The starting design is a 65-residue minibinder that lies against UPF0311 protein X566_07225 from a species of Afipia. Its two helices meet a short helix of the target, while its long N-terminal loop and its C-terminal tail reach the target's strands.

Target sequence: MQPSALAAEYAFTFEVEIGEAIDAGDVGYGRRRLVAITGGTLQGPGISGTILPGGADSMLIRRDGMVEIDVRSAVRMDDGSNVYVENRGIRVGPNDEAERIRRGETVGPGEIYFRMVLRFETASETYRWLTRAIFIGQVRRRAGGLTIAVYRVP

Starting binder sequence: GEYYEGTGVLDYFESKEEAKEFMDEFMENAKKRLKKLKSPKEKKELTLFMIAMTEEYEWYKKNYN

Structure prediction before any mutation:
Amino acid sequence: MQPSALAAEYAFTFEVEIGEAIDAGDVGYGRRRLVAITGGTLQGPGISGTILPGGADSMLIRRDGMVEIDVRSAVRMDDGSNVYVENRGIRVGPNDEAERIRRGETVGPGEIYFRMVLRFETASETYRWLTRAIFIGQVRRRAGGLTIAVYRVP
Amino acid sequence: GEYYEGTGVLDYFESKEEAKEFMDEFMENAKKRLKKLKSPKEKKELTLFMIAMTEEYEWYKKNYN
């Protein structure tokens, strides 16, 4: 007997702005980059905030081409409270499609799997619910940033 | 609005020179393909993809070190 499908409920969207990408190079098990998070927004039904500068993605491009995402950042909510954010995830692709993209044989980027797990920490009573669930992010990349649709796993 | 996401493909290049060579080849080949495509839908999609890749490359040039 198969278990029921796991539902997820849309919670909010991050619009993340990124800046300087410092390449530390090949460290033996991949390439290490530190990518600045410079700002952005959190917005959803009944919730909003501003992504604060000072966070970063400690990105690892593995030898097999998978990208590991490891972000620490903070959000200032509209009521002035702070929420600490941890994003961990993976991006699979488009390294296998690079030749097709280069040759102009496609009308789009191909299939990219880009997902993350998000955790939150805060002393805010209003936003304590963020600390009591697991959240999944569906990520889309844009020039200079990311859009992350965040879903709560009920 | 209509939008194509960035690919992140430039992350895999070890130098700006390699990324430039990739972009030059991509754009030259995409332009040739654009002239041959019959479907208006596919032409539009390729145009949006070319724009997205160009925007990603311009950001890459400014921000990668």

Binder Phe22, Phe26 and Phe49 gather around target Ile101, and binder Glu25 and Asn29 hold the neighboring target Arg102. In the binder's loop, Asp11 forms salt bridges with target Arg33, Arg91 and Arg141. Farther along, binder Trp59 rests on target Ile18, Gly19, Ala143 and Gly144, and the tail pairs its backbone with target Ala21 and Asp23. All the structures and effects described here are a model's predictions, and none has been checked by experiment. Each mutant is built on and compared with the baseline, the best design up to that point.

F13L with E45K is computed to be strongly unfavorable. Binder Phe13 only grazes target Arg31 and Arg33, and binder Glu45 has no steady partner, yet the mutant cannot be placed reliably on the target. These sparse contacts do not explain the loss.

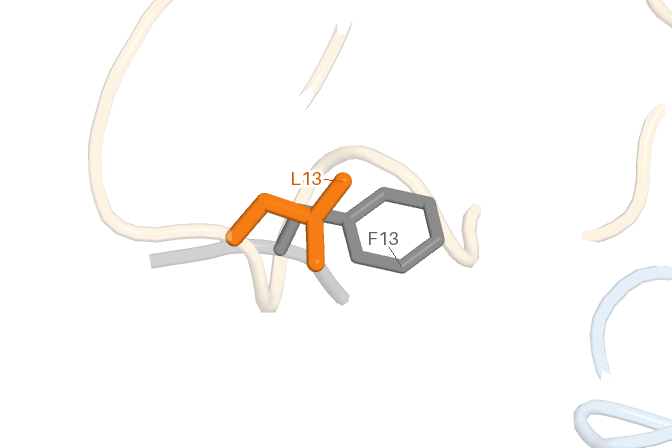
F13L, with the old side chain gray and the new one orange; target residues are blue in the close-ups, but none is near enough to appear here. Throughout, dashed lines are the polar contacts of just the one model drawn; some don't hold up in repeat predictions, and the text doesn't count them.

E56L makes the design much less likely to bind, by the model. Binder Glu56, in the second helix, lies just within reach of target Arg141 and Ala143, and with leucine no dependable pose emerges. A negative charge may be useful near this arginine even without close packing.

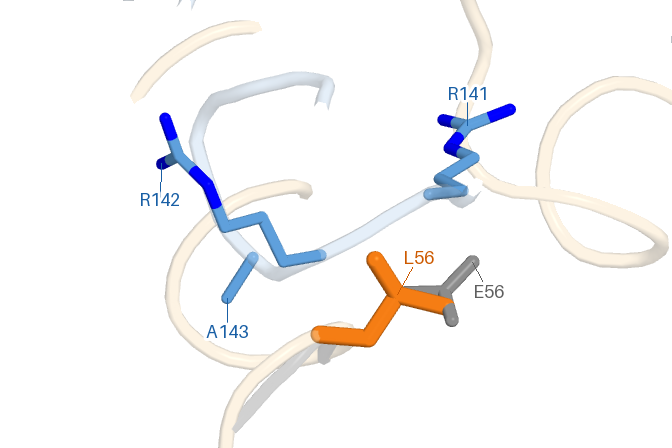
E56L laid onto the earlier pose, beside target Arg141, Arg142 and Ala143.

Together, E5R, D11F, E25L and F49W are computed to be highly unfavorable. The mutant, whose placement is uncertain, lacks the carboxylates with which binder Asp11 and Glu25 pair with arginines, and it has a positive charge at a position that faced target Arg140. Poorer charge matching is a plausible cause, though the larger ring at binder position 49 may contribute.

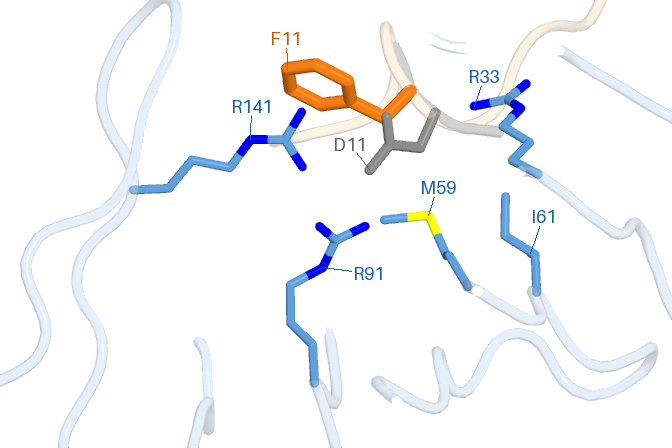
D11F laid onto the earlier pose, among target Arg33, Ile61, Arg91 and Arg141.

With F26I and F49V, the model finds binding much less likely. Both original rings lie against target Ile101, and binder Phe49 also reaches target Val107. The mutant has no well-defined pose, perhaps because shorter, branched side chains cannot cover this hydrophobic patch.

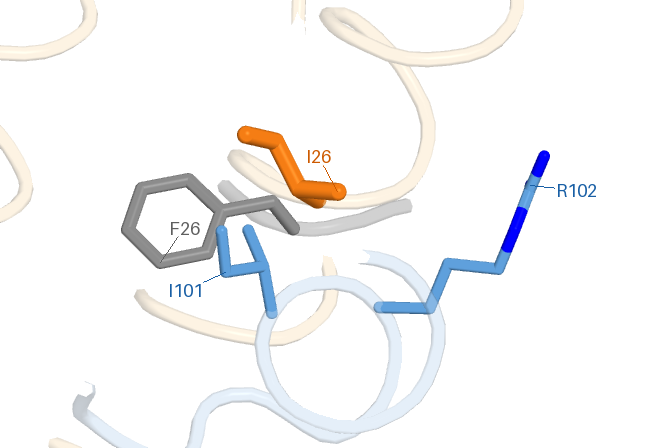
F26I beside target Ile101 and Arg102.

N29W is computed to be very unfavorable. Binder Asn29 donates a hydrogen bond to the backbone of target Arg102 and leans on target Arg103. A bulky indole probably cannot reproduce that close polar fit, although the mutant's own contacts remain undetermined.

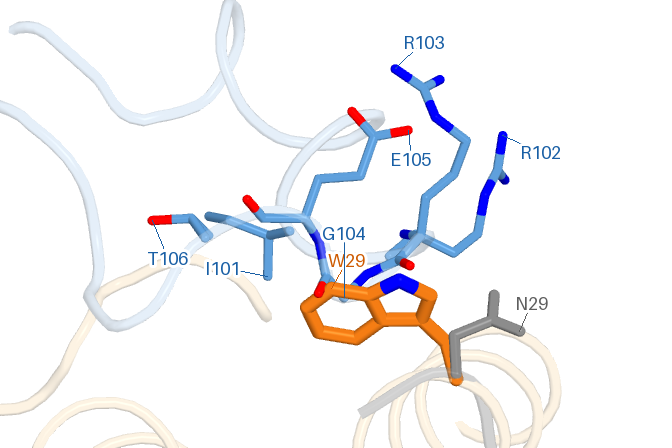
N29W laid onto the earlier pose, along target Ile101 to Thr106.

E14K makes the design more likely to bind, by the model. Binder Glu14 scarcely reaches target Arg31, whereas the lysine packs against it. Charge pairing cannot account for a gain between two positive residues, so the longer aliphatic chain or an effect on the binder's loop may be responsible. This mutant becomes the baseline.

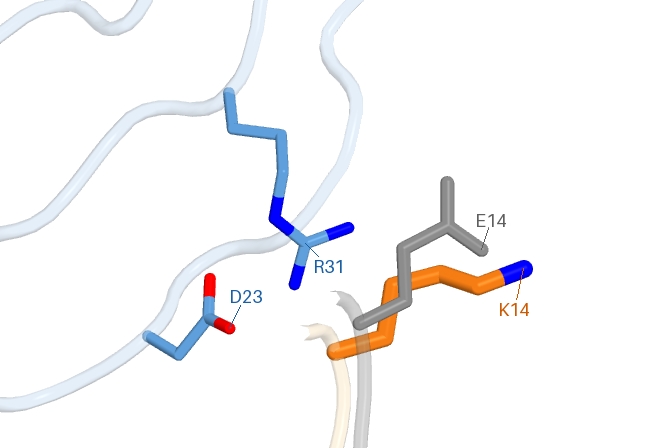
E14K near target Asp23 and Arg31.

The combination of E5Y, T7S, Y12L and Y64F is computed to be favorable. Binder Tyr5 stays against target Arg140 but lacks the glutamate's hydrogen bond to the target Arg141 backbone. Binder Ser7 keeps a backbone bond to target Arg91 and trades packing on target Ile101 for a hydrogen bond to target Glu97. Binder Leu12 gives up the tyrosine's contacts with target Ile61 and Val67, packs against target Gly65 instead of bonding to it, and bonds through its backbone to target Arg31.

Binder Phe64 still covers target Asp23 and Arg33, without the hydrogen bond to the aspartate, and binder Glu56 loses a salt bridge to target Arg141. No single substitution can be credited, and all four enter the baseline.

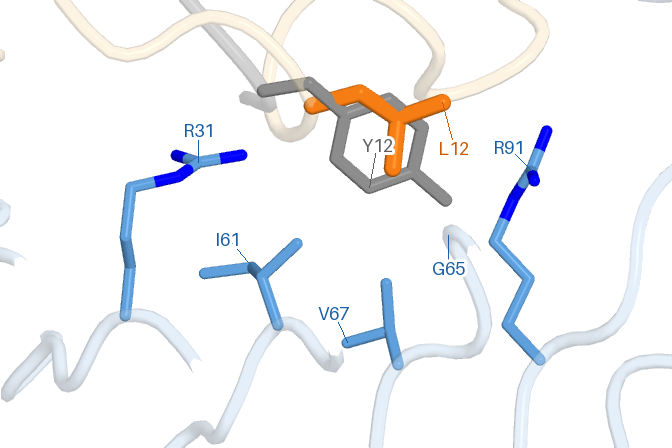
Y12L among target Arg31, Ile61, Gly65, Val67 and Arg91.

By the model, F26Y with F49L leaves the design far less likely to bind. Binder Tyr26 stays on target Ile101 and touches target Arg102 in place of Gly104, while binder Leu49 keeps target Thr106 but loses Ile101. Binder Leu46 and Leu12 also lose contacts, although the Glu56 salt bridge returns. Thinner coverage of target Ile101 would fit both this result and the earlier one at these positions.

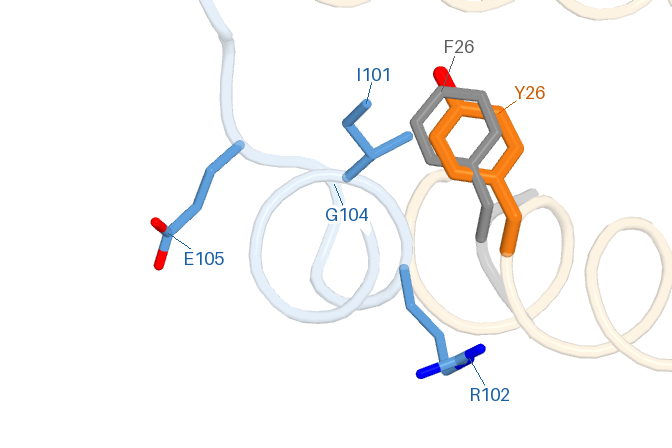
F26Y beside target Ile101, Arg102, Gly104 and Glu105.

The set Y5F, F26H, A30E and M53E is computed to be strongly unfavorable. In the baseline, binder Phe26 covers target Ile101 and Gly104, with binder Met53 and Ala30 at the fringe of that patch. No reliable pose remains. Adding polar and charged groups around a nonpolar contact may be the cost, but the substitutions cannot be separated.

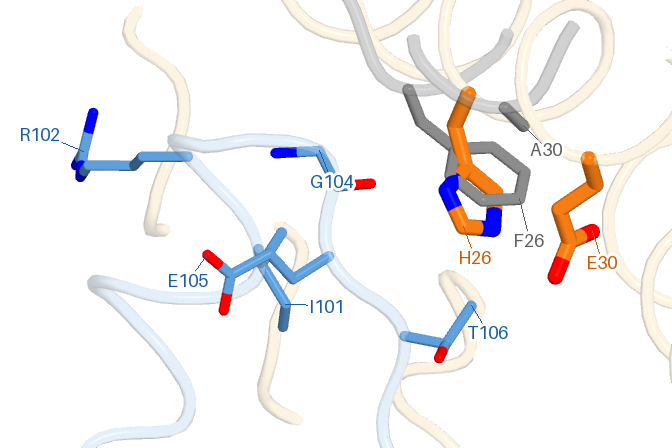
F26H and A30E near target Ile101, Arg102 and Gly104 to Thr106.

A mutant carrying G8E, L10W, F22D and F26M is much less likely to bind, according to the model. Binder Asp22 forms a salt bridge with target Arg102 in place of the ring's broad packing, binder Trp10 reaches target Ala98 and Ile101, and binder Met26 keeps only Ile101. Binder Glu8 remains peripheral, but nearby Ser7 and Asp11 lose their backbone bonds to target arginines, and binder Val9 leaves target Ala98. The new contacts apparently fail to repay the lost rings and the disturbed loop.

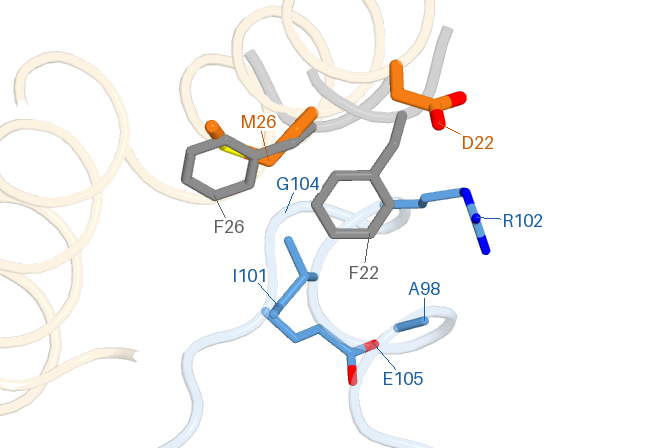
F26M and F22D beside target Ala98, Ile101, Arg102 and Gly104.

Pairing N29Q with E56Y is computed to be highly unfavorable. Binder Asn29 bonds to the target Arg102 backbone and binder Glu56 rests on target Ala143, whereas the mutant has no trustworthy placement. Each position has already fared badly when changed alone, so either the longer amide or the lost acid could be responsible.

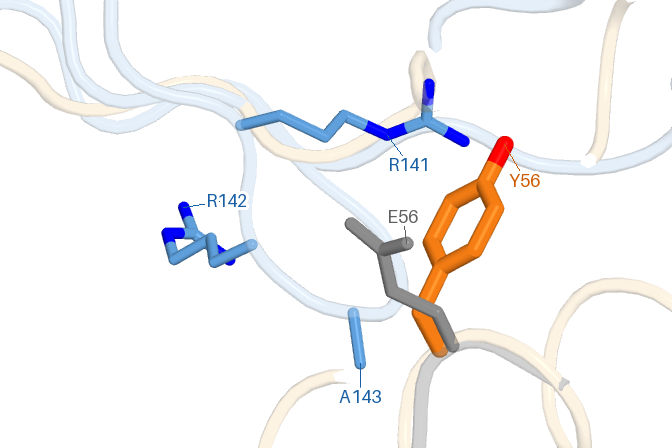
E56Y laid onto the earlier pose, next to target Arg141, Arg142 and Ala143.

F13W and E25Q together make binding far less likely in the model. Binder Phe13 makes backbone hydrogen bonds to target Arg31 and Arg33, but the tryptophan has no lasting contact. The pose shifts, and binder Gln25 lies against target Ala24 and Gly25, with the salt bridge to target Arg102 gone. Binder Ser7 and Val9 lose contacts too, suggesting that one or both replaced residues help set the binder's position.

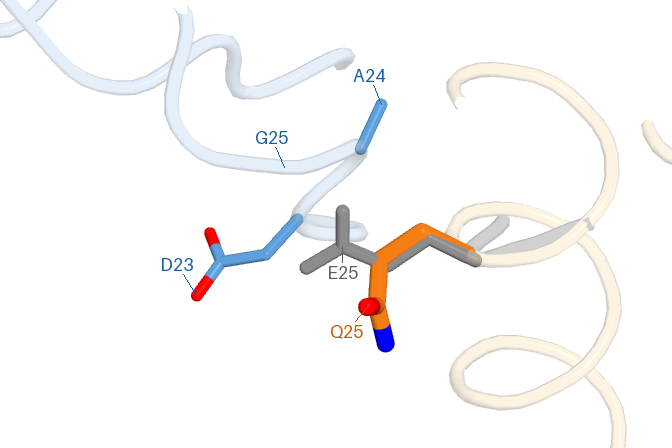
E25Q with the old binder laid onto the new pose, near target Asp23, Ala24 and Gly25.

The computed effect of V9W with K14Y is strongly unfavorable. Binder Val9 nestles against target Glu97, Ala98 and Ile101, and binder Lys14 lies on target Arg31. The mutant cannot be positioned with confidence. Tryptophan may be too large for the valine's niche, though losing the lysine may also matter.

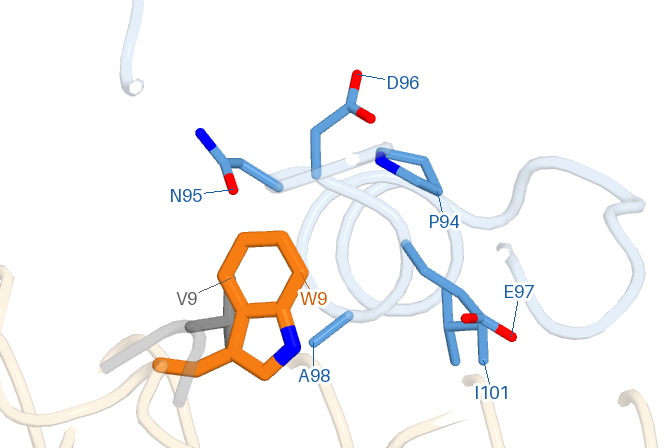
V9W beside target Pro94 to Ala98 and Ile101.

With S7E and E25M, the design is much less likely to bind, by the model. Binder Ser7 hydrogen-bonds to target Glu97, which could repel a glutamate, and methionine cannot keep the salt bridge from binder Glu25 to target Arg102. Either change might explain why no convincing pose is found.

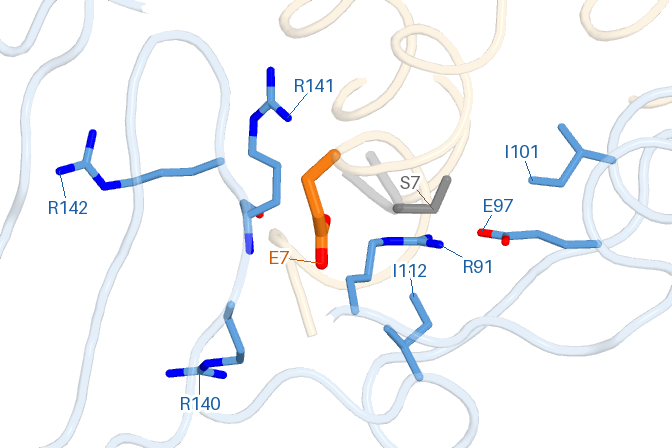
S7E laid onto the earlier pose, among target Arg91, Glu97, Ile101 and Arg141.

E25W on its own is computed to be very unfavorable. Binder Glu25 both packs against target Arg102 and pairs with its charge, and with tryptophan the binder's placement becomes uncertain. Every mutant so far that removes this acid fares badly, which suggests that the salt bridge matters, although bulk may add to the penalty here.

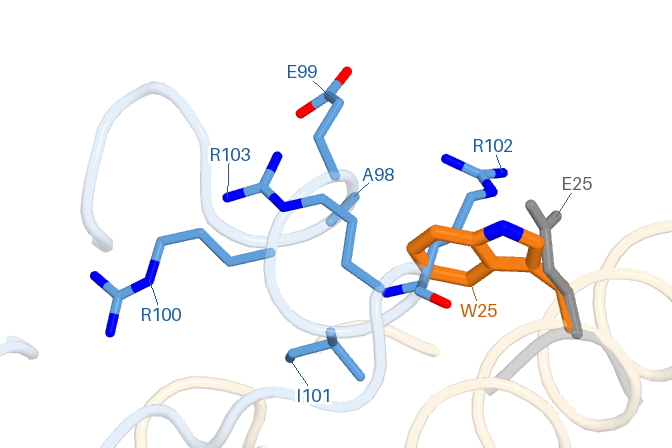
E25W laid onto the earlier pose, along target Ala98 to Arg103.

The model finds the design more likely to bind with E45Q and E55F. Before and after, binder position 45 only brushes target Thr106, and position 55 only brushes target Ala143. The new contacts appear elsewhere: binder Tyr3 settles on target Glu15 and Arg142, and binder Tyr5 hydrogen-bonds to target Thr147. The benefit may therefore be indirect, and both substitutions join the baseline.

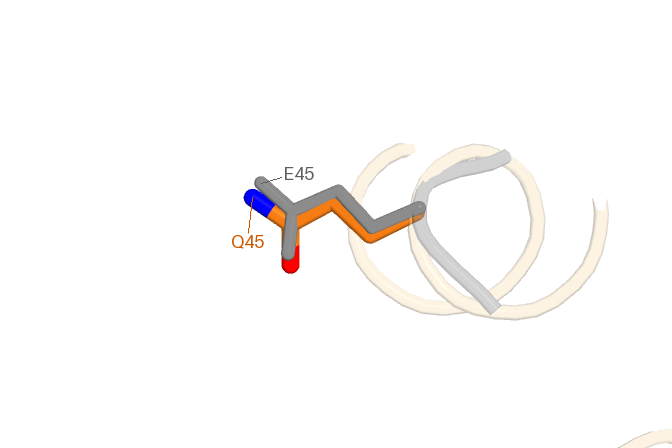
E45Q, with no target residue near enough to be drawn.

F64N is computed to be strongly unfavorable. Binder Phe64 lies across target Asp23 and Arg33, whereas asparagine finds no steady partner and the binder adopts a different pose. Tyrosine and phenylalanine both pack here, so the aromatic face is probably the useful feature.

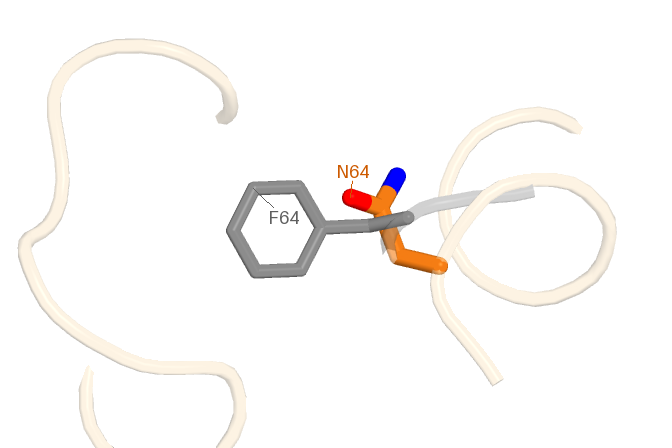
F64N with the old binder laid onto the new pose and no target residue close enough to show.

Combining K14S, K44L, W59F and N65Q makes binding less likely, by the model. Binder Ser14 still touches target Arg31, and binder position 44 stays out of contact. The smaller ring of binder Phe59 loses target Ala143. Binder Gln65 gains packing on target Ile22 but drops the hydrogen bonds to target Glu20 and the Asp23 backbone, and the recently gained contacts of binder Tyr3 and Tyr5 disappear. The decline may be the sum of these small losses.

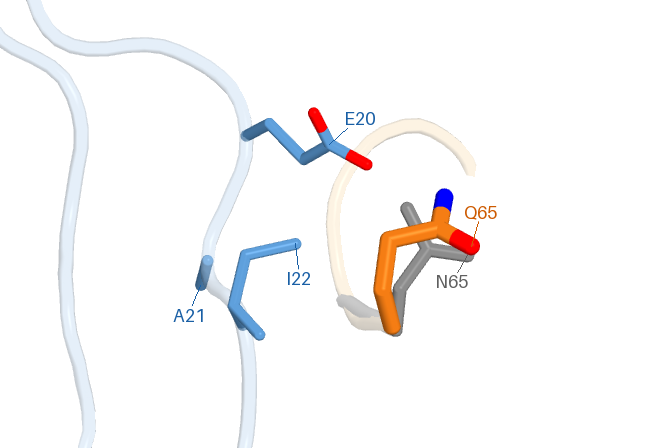
N65Q beside target Glu20, Ala21 and Ile22.

The best design overall carries E5Y, T7S, Y12L, E14K, E45Q, E55F and Y64F. By the model it is far more likely to bind than the starting design, and its interface is predicted with confidence.

Final binder sequence: GEYYYGSGVLDLFKSKEEAKEFMDEFMENAKKRLKKLKSPKEKKQLTLFMIAMTFEYEWYKKNFN

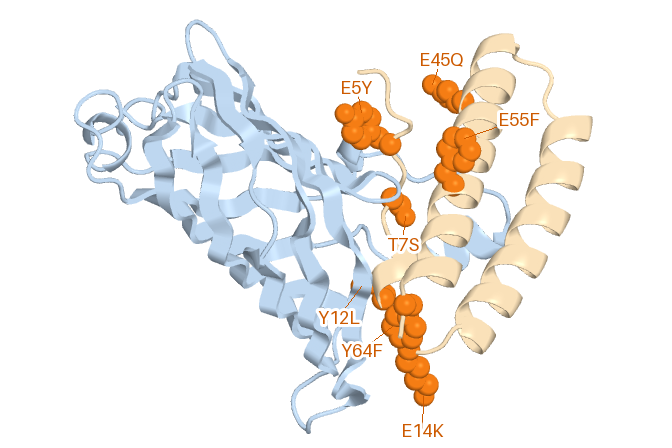
The final complex, with the target pale blue, the binder pale orange and the side chains that differ from the start as orange spheres.

Against this target, the predictions favor a hydrophobic cluster around target Ile101, built from binder Phe22, Phe26, Phe49 and the compact Val9. Beside it they favor an acid at binder position 25 and a short amide at 29, which engage the side chain and backbone of target Arg102. Acids at binder positions 11 and 56 appear to suit the surroundings of target Arg141, and a small hydroxyl at binder position 7 suits target Glu97.

Toward the edges, the favored design lays rings on the target's strands: binder Tyr3 and Tyr5 on target Arg142, binder Trp59 on target Ile18 and Gly19, and binder Phe64 on target Asp23 and Arg33. Binder Lys14 packs against target Arg31, and backbone hydrogen bonds secure the loop and tail. Single substitutions support the preferences at binder positions 14, 25, 29, 56 and 64, while the rest are inferred from contacts and combined changes. The predictions argue against shrinking the central rings or making them polar, removing the acids at binder positions 11, 25 and 56, and putting large side chains at the close-fitting positions 9 and 29.